# Substitutions in a minibinder against Leptospira redoxin

The target was redoxin from Leptospira.

Target sequence: MKTILWVLISLLSFGSLAADPNDQSEVRNIPLYSLDLERKTLYQELDQIPDEDLVILNFTSSDCPPCKEEIPNLLEYSKKWNASHPKRKLHLWIIFVGDDPGSVSELANELGIKRQTSLYFDSLQTSMRILEFPGTPTSMVVQKKKIIFKEYGYTRENWSKMISILENKR

Starting minibinder sequence: SIKEKVVEEFLKEFIKFKKSKEPAEEFMNKIEKIIKDYSDQLSKEDKKFLNILADKLIMEAFIIEEEREKLEELQ

Predicted starting complex, target first:
């Protein structure tokens, strides 16, 4: 009786993982703003890069201590990747959630974000609702529009997982 | 005014979305097209207002879509 129950529980867990193998999660479009308050969308920005390239979407905020630790590491990793003359580029896009450009411009400059990455704003936090993440930091890796990594929080485990996925796509 | 015309077009599309099973992403695409089509005829202040309204309607459309999916799972 107990062994049959364990088998049934395991089958239910596999059922939740049996999503359509050809229906990989696609990132939903979101409105984004530049530092100059120009309206854009995520899809407009993705359409400007080669399909084979990888994009790190780093959702961050000004009052987020782990974000401040993560961003320099993301900048260093992406710089080293692109300097290696790779088959595909790695784009780092920093998206401030719940902040206005005026309130964080100095912080972004001090972290070197403006000179090294694309910088966007989502002051109304629409990305949290549409892309369904609980807060900052959240990192996603996308290729074209396919999500290949999505995790909330800057932890050793999440960092290692992201790097492993990126290195497999090098 | 052009602003009022854009608001009317936004609301027309939102009413259609609410009455249909249109994906929220298709609704968003229609809103983005309306903004693009009128962009050159709008002041900076009116663009700011319309961008905020658009973002709220888009966010609401995704909430409605999620609620529809949950109700279908319960049935």
């Amino acid at each position: 009786m107990k062994t049959i129950l364990w088998v049934l529980i395991s089958l239910l867990s596999f059922g939740s993982l049996a999503a359509d193998p050809n229906d990989q999660s696609e990132v939903r479009n979101i409105p984004l703003y530049s530092l100059d308050l120009e309206r854009k969308t995520l899809y407009q920005e993705l359409d400007q890069i080669p399909d084979e390239d990888l994009v790190i979407l780093n959702f961050t905020s000004s009052d987020c201590p782990p974000c401040k630790e993560e961003i320099p590491n993301l900048l260093e990793y992406s710089k080293k990747w692109n300097a290696s003359h790779p088959k595909r580029k790695l784009h780092l896009w920093i998206i401030f959630v719940g902040d206005d450009p005026g309130s964080v411009s100095e912080l972004a400059n001090e972290l070197g974000i403006k000179r090294q990455t694309s910088l966007y704003f989502d002051s109304l936090q629409t990305s949290m609702r549409i892309l369904e993440f609980p807060g900052t930091p959240t990192s996603m890796v996308v290729q074209k529009k396919k999500i290949i990594f999505k995790e909330y929080g800057y932890t050793r485990e999440n960092w290692s997982k992201m790097i492993s996925i990126l290195e497999n796509k090098r | 005014s052009i602003k009022e015309k854009v608001v009317e077009e936004f609301l027309k599309e939102f009413i259609k979305f609410k009455k249909s099973k249109e994906p929220a992403e298709e609704f968003m695409n229609k809103i983005e097209k309306i903004i693009k089509d009128y962009s050159d005829q709008l002041s900076k202040e009116d663009k700011k207002f319309l961008n905020i309204l658009a973002d709220k309607l888009i966010m609401e459309a995704f909430i409605i879509e999620e609620e529809r999916e949950k109700l279908e799972e319960l049935q």

All structures and binding effects described here were computed rather than measured, and experiments might show otherwise.

Mutant 1. E25L and M59E altered binder helices 2 and 3, respectively. Glu25 had rested against target Tyr43, and Met59 against target Thr126 and Arg129. Bearing these substitutions, the binder was predicted to bind much less strongly than the starting design, which remained the incumbent. The mutant could not be placed reliably on the target, so its contacts offered no explanation and neither substitution could be blamed alone.

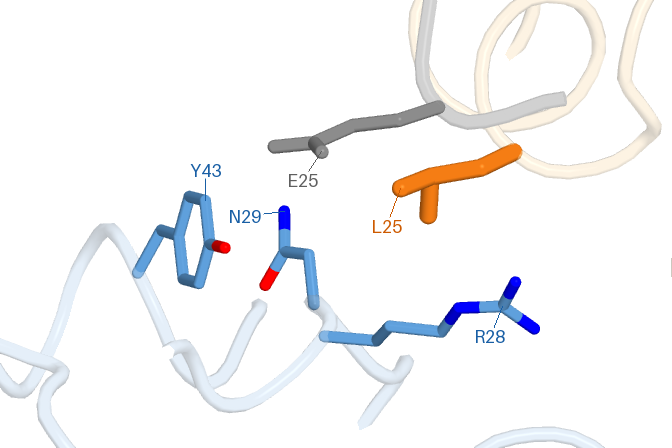
E25L near target Arg28, Asn29 and Tyr43, with the old side chain gray, the new one orange and target residues blue. Dashes in these pictures mark polar contacts in a single prediction; a bond that most other predictions lack is treated as absent in the text.

Mutant 2. E32Q in helix 2 accompanied N51E, D55E and I58Y in helix 3. All four original residues met target Arg39: Glu32 and Asp55 through salt bridges, Asn51 through a backbone hydrogen bond, and Ile58 only glancingly. Against the incumbent, the mutant was at a large disadvantage in predicted binding. It sat differently, with binder Gln32 hydrogen-bonded to target Arg39, binder Glu55 to target Tyr33, and binder Tyr58 against target Pro31 and Arg39. Binder Glu51 had no lasting partner. Losing both salt bridges probably contributed.

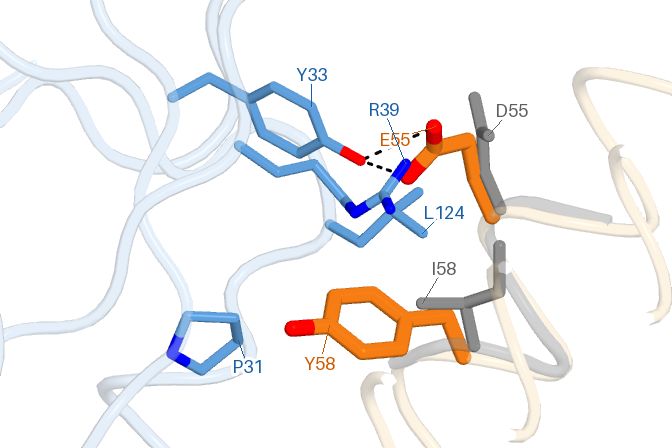
D55E and I58Y near target Pro31, Tyr33, Arg39 and Leu124, with the old binder laid onto the new pose.

Mutant 3. M28N and I35W both lay in helix 2. Met28 had nestled among target Asn29, Ile30, Pro31 and Thr41, while Ile35 leaned on target Arg39. The pair was predicted to leave the binder far less able to bind the target. No trustworthy arrangement of the complex emerged. A short amide may have failed to fill the methionine's place, or the bulky indole may have crowded the interface.

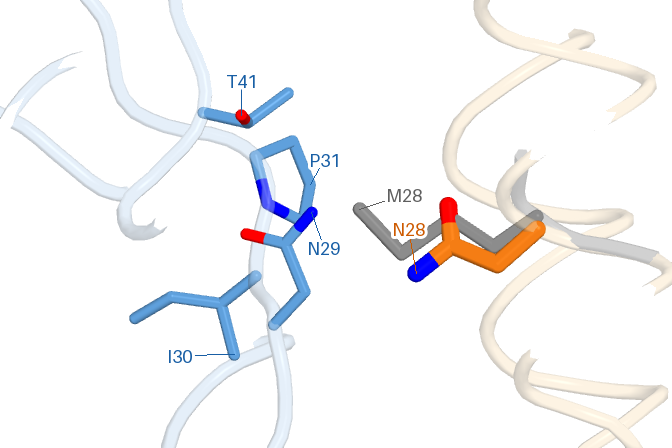
M28N among target Asn29, Ile30, Pro31 and Thr41, with the mutant laid onto the earlier design's pose.

Mutant 4. E25M, E32Y, M59Q and I63W spanned both helices. Glu25 had touched target Tyr43, Glu32 had paired with target Arg39, and Met59 and Ile63 had both lain against target Arg129. As a variant of the incumbent, this was computed to be a much weaker binder. Its position on the target was uncertain. Removing the Glu32 charge was one plausible cause, though the four effects could not be separated.

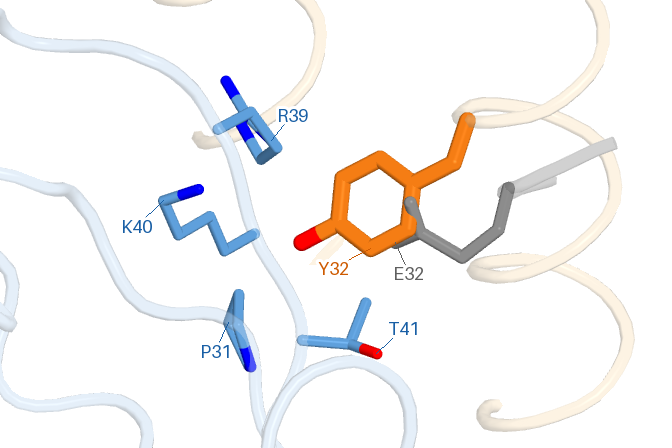
E32Y beside target Pro31, Arg39, Lys40 and Thr41.

Mutant 5. N51W replaced the helix 3 asparagine that lay against target Tyr33 and Arg39 and made a backbone hydrogen bond to the latter. With this substitution, the binder was expected to bind less strongly. Trp51 still touched target Arg39, but the hydrogen bond moved to target Tyr33. Binder Met28 lost target Ile30 and Thr41, and binder Glu25 lost target Tyr43, suggesting that the large ring was accommodated at the expense of helix 2.

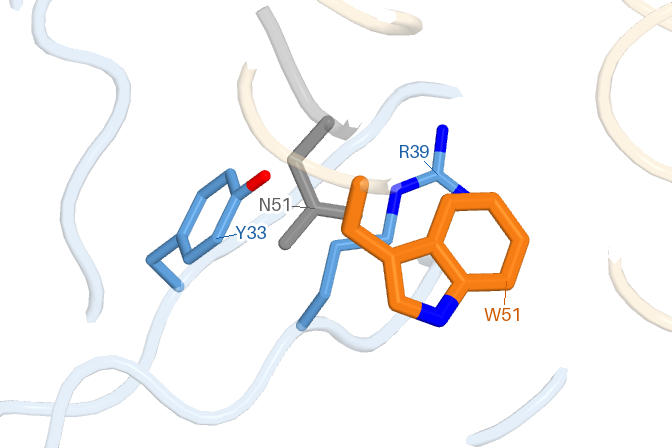
N51W beside target Tyr33 and Arg39.

Mutant 6. N51G, A54L, I58M and I63V all fell in helix 3. Asn51 had engaged target Tyr33 and Arg39, Ala54 and Ile58 had only grazed that arginine, and Ile63 had met target Arg129. In modelled binding, the advantage went to the incumbent by a wide margin. No dependable binding geometry was found. Glycine may have loosened the helix, or leucine may have crowded target Arg39, but neither effect was isolated.

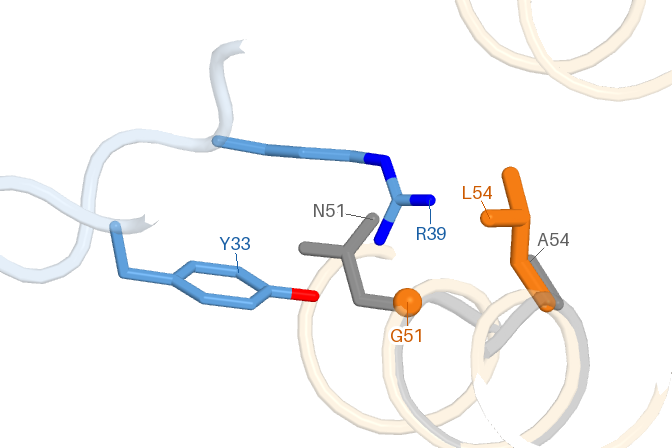
N51G and A54L near target Tyr33 and Arg39, with the mutant laid onto the earlier design's pose.

Mutant 7. K48M changed a helix 3 lysine that had no persistent contact with the target. The substitution was predicted to leave the binder better able to bind, and this mutant became the incumbent. Met48 had no persistent contact either, so direct interactions did not explain the gain. Removing a positive charge may have eased the approach to a target surface bearing several arginines.

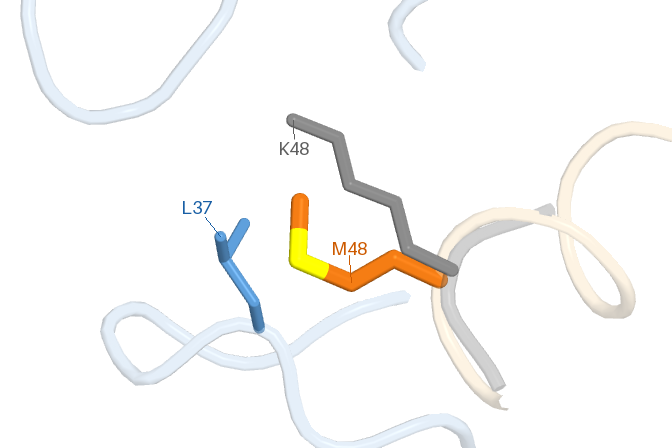
K48M shown with target Leu37.

Mutant 8. D55R reversed a charge in helix 3. Asp55 had formed a salt bridge with target Arg39, hydrogen-bonded to target Tyr33, and touched target Pro31 and Thr126. As a variant of the new incumbent, D55R was a far weaker binder in the prediction. The binder shifted, and its Arg55 formed a salt bridge with target Asp100 and a hydrogen bond to target Ser123. Binder Met28 came away from target Asn29, Ile30 and Pro31. The new polar contacts apparently could not repay the loss of the original charge pair and packing.

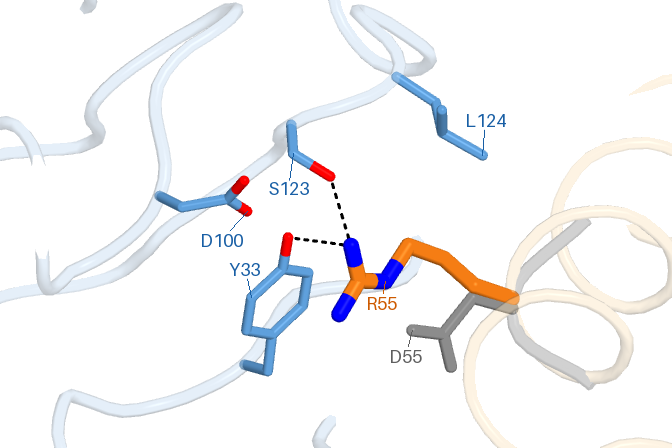
D55R with target Tyr33, Asp100, Ser123 and Leu124, the old binder laid onto the new pose.

Mutant 9. N51E, now alone, put an acid where the binder's asparagine had met target Tyr33 and Arg39. Bearing it, the binder was predicted to hold the target less strongly. Glu51 lay against target Arg39 with neither a salt bridge nor the earlier backbone hydrogen bond, and binder Met28 and Ile35 both lost packing. Fit seemed to matter more here than charge, since an acid beside an arginine still needs suitable geometry to pair with it.

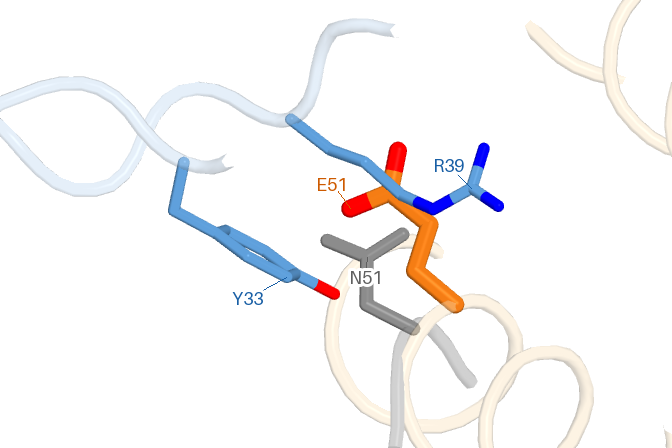
N51E beside target Tyr33 and Arg39.

Mutant 10. M59A trimmed the helix 3 side chain that had lain across target Thr126 and Arg129. Set against the incumbent, the mutant was at a large computed disadvantage in binding. Ala59 merely brushed target Thr126, and the binder slid. Its Phe62 moved from target Arg28 to Arg129, and its Glu25 paired with target Arg28. A long side chain at position 59 probably helped to keep the helix seated.

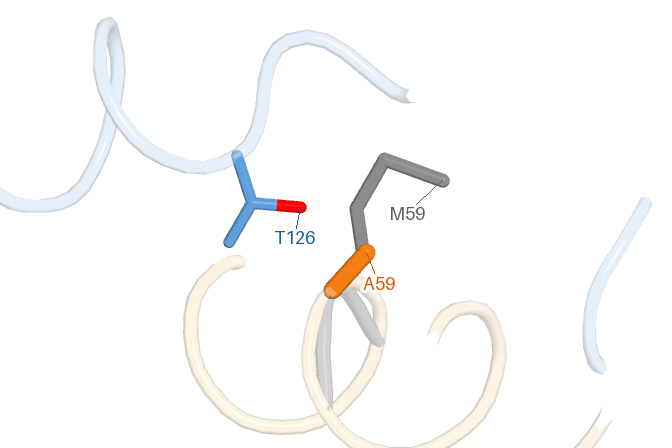
M59A beside target Thr126, with the old binder laid onto the new pose.

Mutant 11. F62Y and E66K lay a turn apart in helix 3. Phe62 had rested on target Arg28 and Ile30 of the same chain.

Mutant 12.

I need to correct that last contact and supply the remaining text, continuing from the start of that paragraph:

Mutant 11. F62Y and E66K lay a turn apart in helix 3. Phe62 had rested on target Arg28 and Ile130, while Glu66 sat near the like charge of target Glu132. The pair was expected to leave the binder better able to bind, and both were carried forward. Tyr62 kept the ring's contacts, and Lys66 formed a salt bridge with target Glu132. Turning repulsion into attraction was a plausible reason, although neither substitution was tested alone.

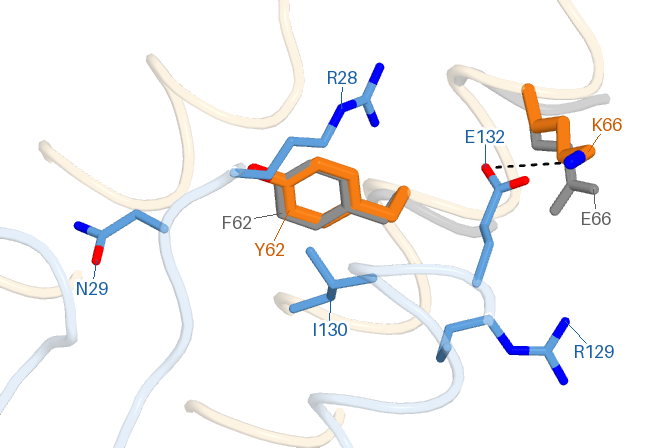
F62Y and E66K with target Arg28, Asn29, Arg129, Ile130 and Glu132.

Mutant 12. I35L exchanged the helix 2 isoleucine lying against target Arg39 for its isomer. As a variant of the incumbent, it was modelled as an about equally effective binder and was not retained. Leu35 made the same contact, suggesting that either branched hydrocarbon could support the arginine.

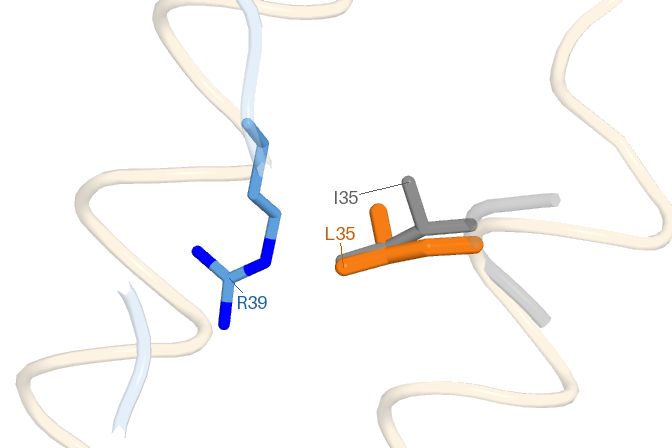
I35L beside target Arg39.

Mutant 13. M28Q put a polar side chain of similar length where methionine had met target Asn29, Ile30, Pro31 and Thr41. With this substitution, the binder had roughly unchanged predicted strength, and the incumbent stood. In a shifted pose, Gln28 hydrogen-bonded to the backbone of target Asn29, and binder Met48 reached target Leu37. These gains may have offset the packing lost along helix 2.

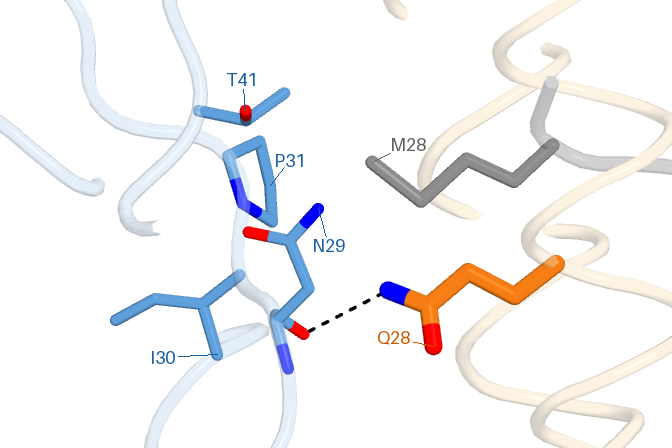
M28Q among target Asn29, Ile30, Pro31 and Thr41.

Mutant 14. M59Q came with the reversion Y62F. Met59 had touched target Thr126 and Arg129, and Tyr62 target Arg28 and Ile130. The comparison with the incumbent in predicted binding was essentially a tie, and neither substitution was kept. Gln59 preserved the packing and added hydrogen bonds to target Thr126, Arg129 and the Leu124 backbone, while Phe62 kept the ring's partners. Glutamine apparently supplied the reach that alanine lacked, its hydrogen bonds perhaps only repaying the cost of removing an amide from water.

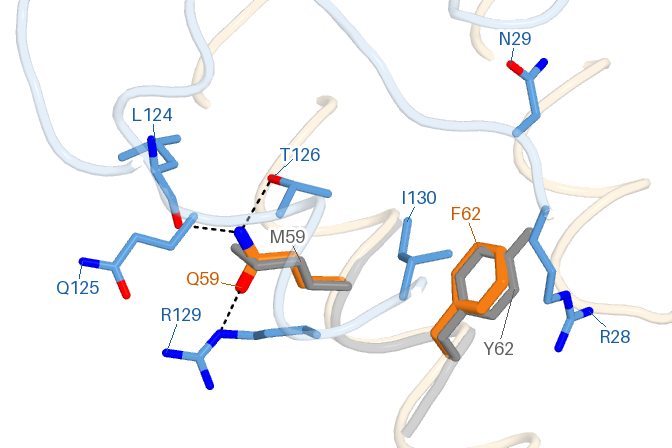
M59Q and Y62F with target Arg28, Leu124, Thr126, Arg129 and Ile130.

Mutant 15. M28E was combined with Y62F. Met28 had occupied the patch around target Pro31, and Tyr62 had lain on target Arg28 and Ile130. The combination was predicted to leave the binder much less able to bind. No reliable pose was obtained. Because phenylalanine had been tolerated at position 62, suspicion fell on Glu28, whose charge would be costlier to bury than the neutral amide of glutamine.

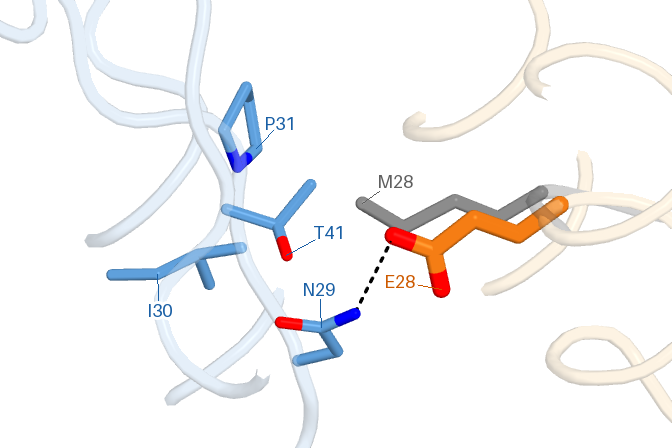
M28E among target Asn29, Ile30, Pro31 and Thr41.

Mutant 16. E25D in helix 2 joined E60K, I63L and E69K in helix 3. In the incumbent, Glu25 grazed target Tyr43, Glu60 had no regular partner, Ile63 rested on target Arg129, and Glu69 brushed target Arg28. This variant was computed to be a stronger binder and became the incumbent. Asp25 formed a salt bridge with target Arg28, although Lys69 brought a like charge near the same arginine. Binder Lys60 and Leu63 made no lasting target contact. The new bridge may have helped, but the gain could be assigned only to the four together.

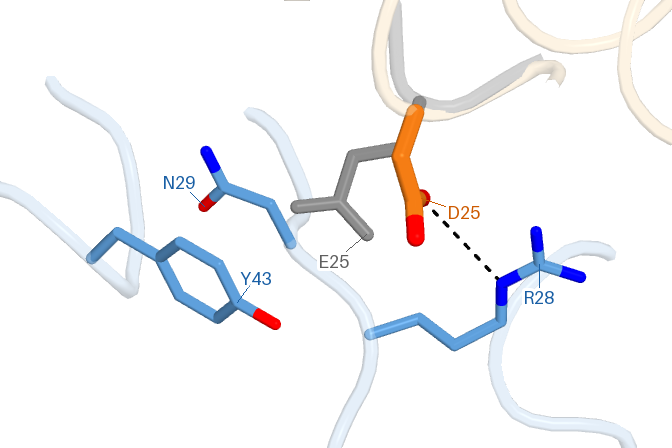
E25D near target Arg28, Asn29 and Tyr43.

Mutant 16 was the best design overall and was predicted to bind far better than the starting design, with a confidently modelled interface. It carried E25D, K48M, E60K, F62Y, I63L, E66K and E69K.

Final sequence: SIKEKVVEEFLKEFIKFKKSKEPADEFMNKIEKIIKDYSDQLSKEDKMFLNILADKLIMKAYLIEKERKKLEELQ

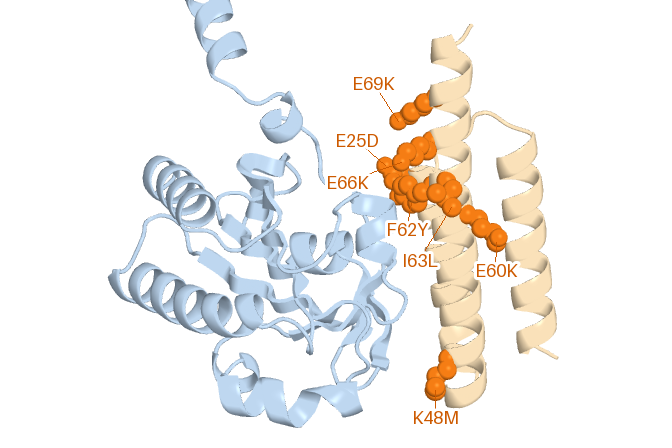
The final complex, with the target pale blue, the binder pale orange and the side chains that differ from the start as orange spheres.

The predictions favored a binder that met the target's arginines with well-placed acids. Binder Glu32 and Asp55 paired with target Arg39, with Asp55 also bonding to target Tyr33, while binder Asp25 and Glu65 paired with target Arg28. Around these, the binder fared best with asparagine at 51, isoleucine or leucine at 35, an aromatic ring at 62, and a long, neutral side chain such as methionine or glutamine at 28 and 59. Methionine was preferred to lysine at 48. Lysine at 66 belonged to a favored pair of substitutions, although its bridge to target Glu132 was not among the final contacts. The predictions argued against arginine at 55, tryptophan or glutamate at 51, truncation at 59 and, less certainly, a negative charge at 28.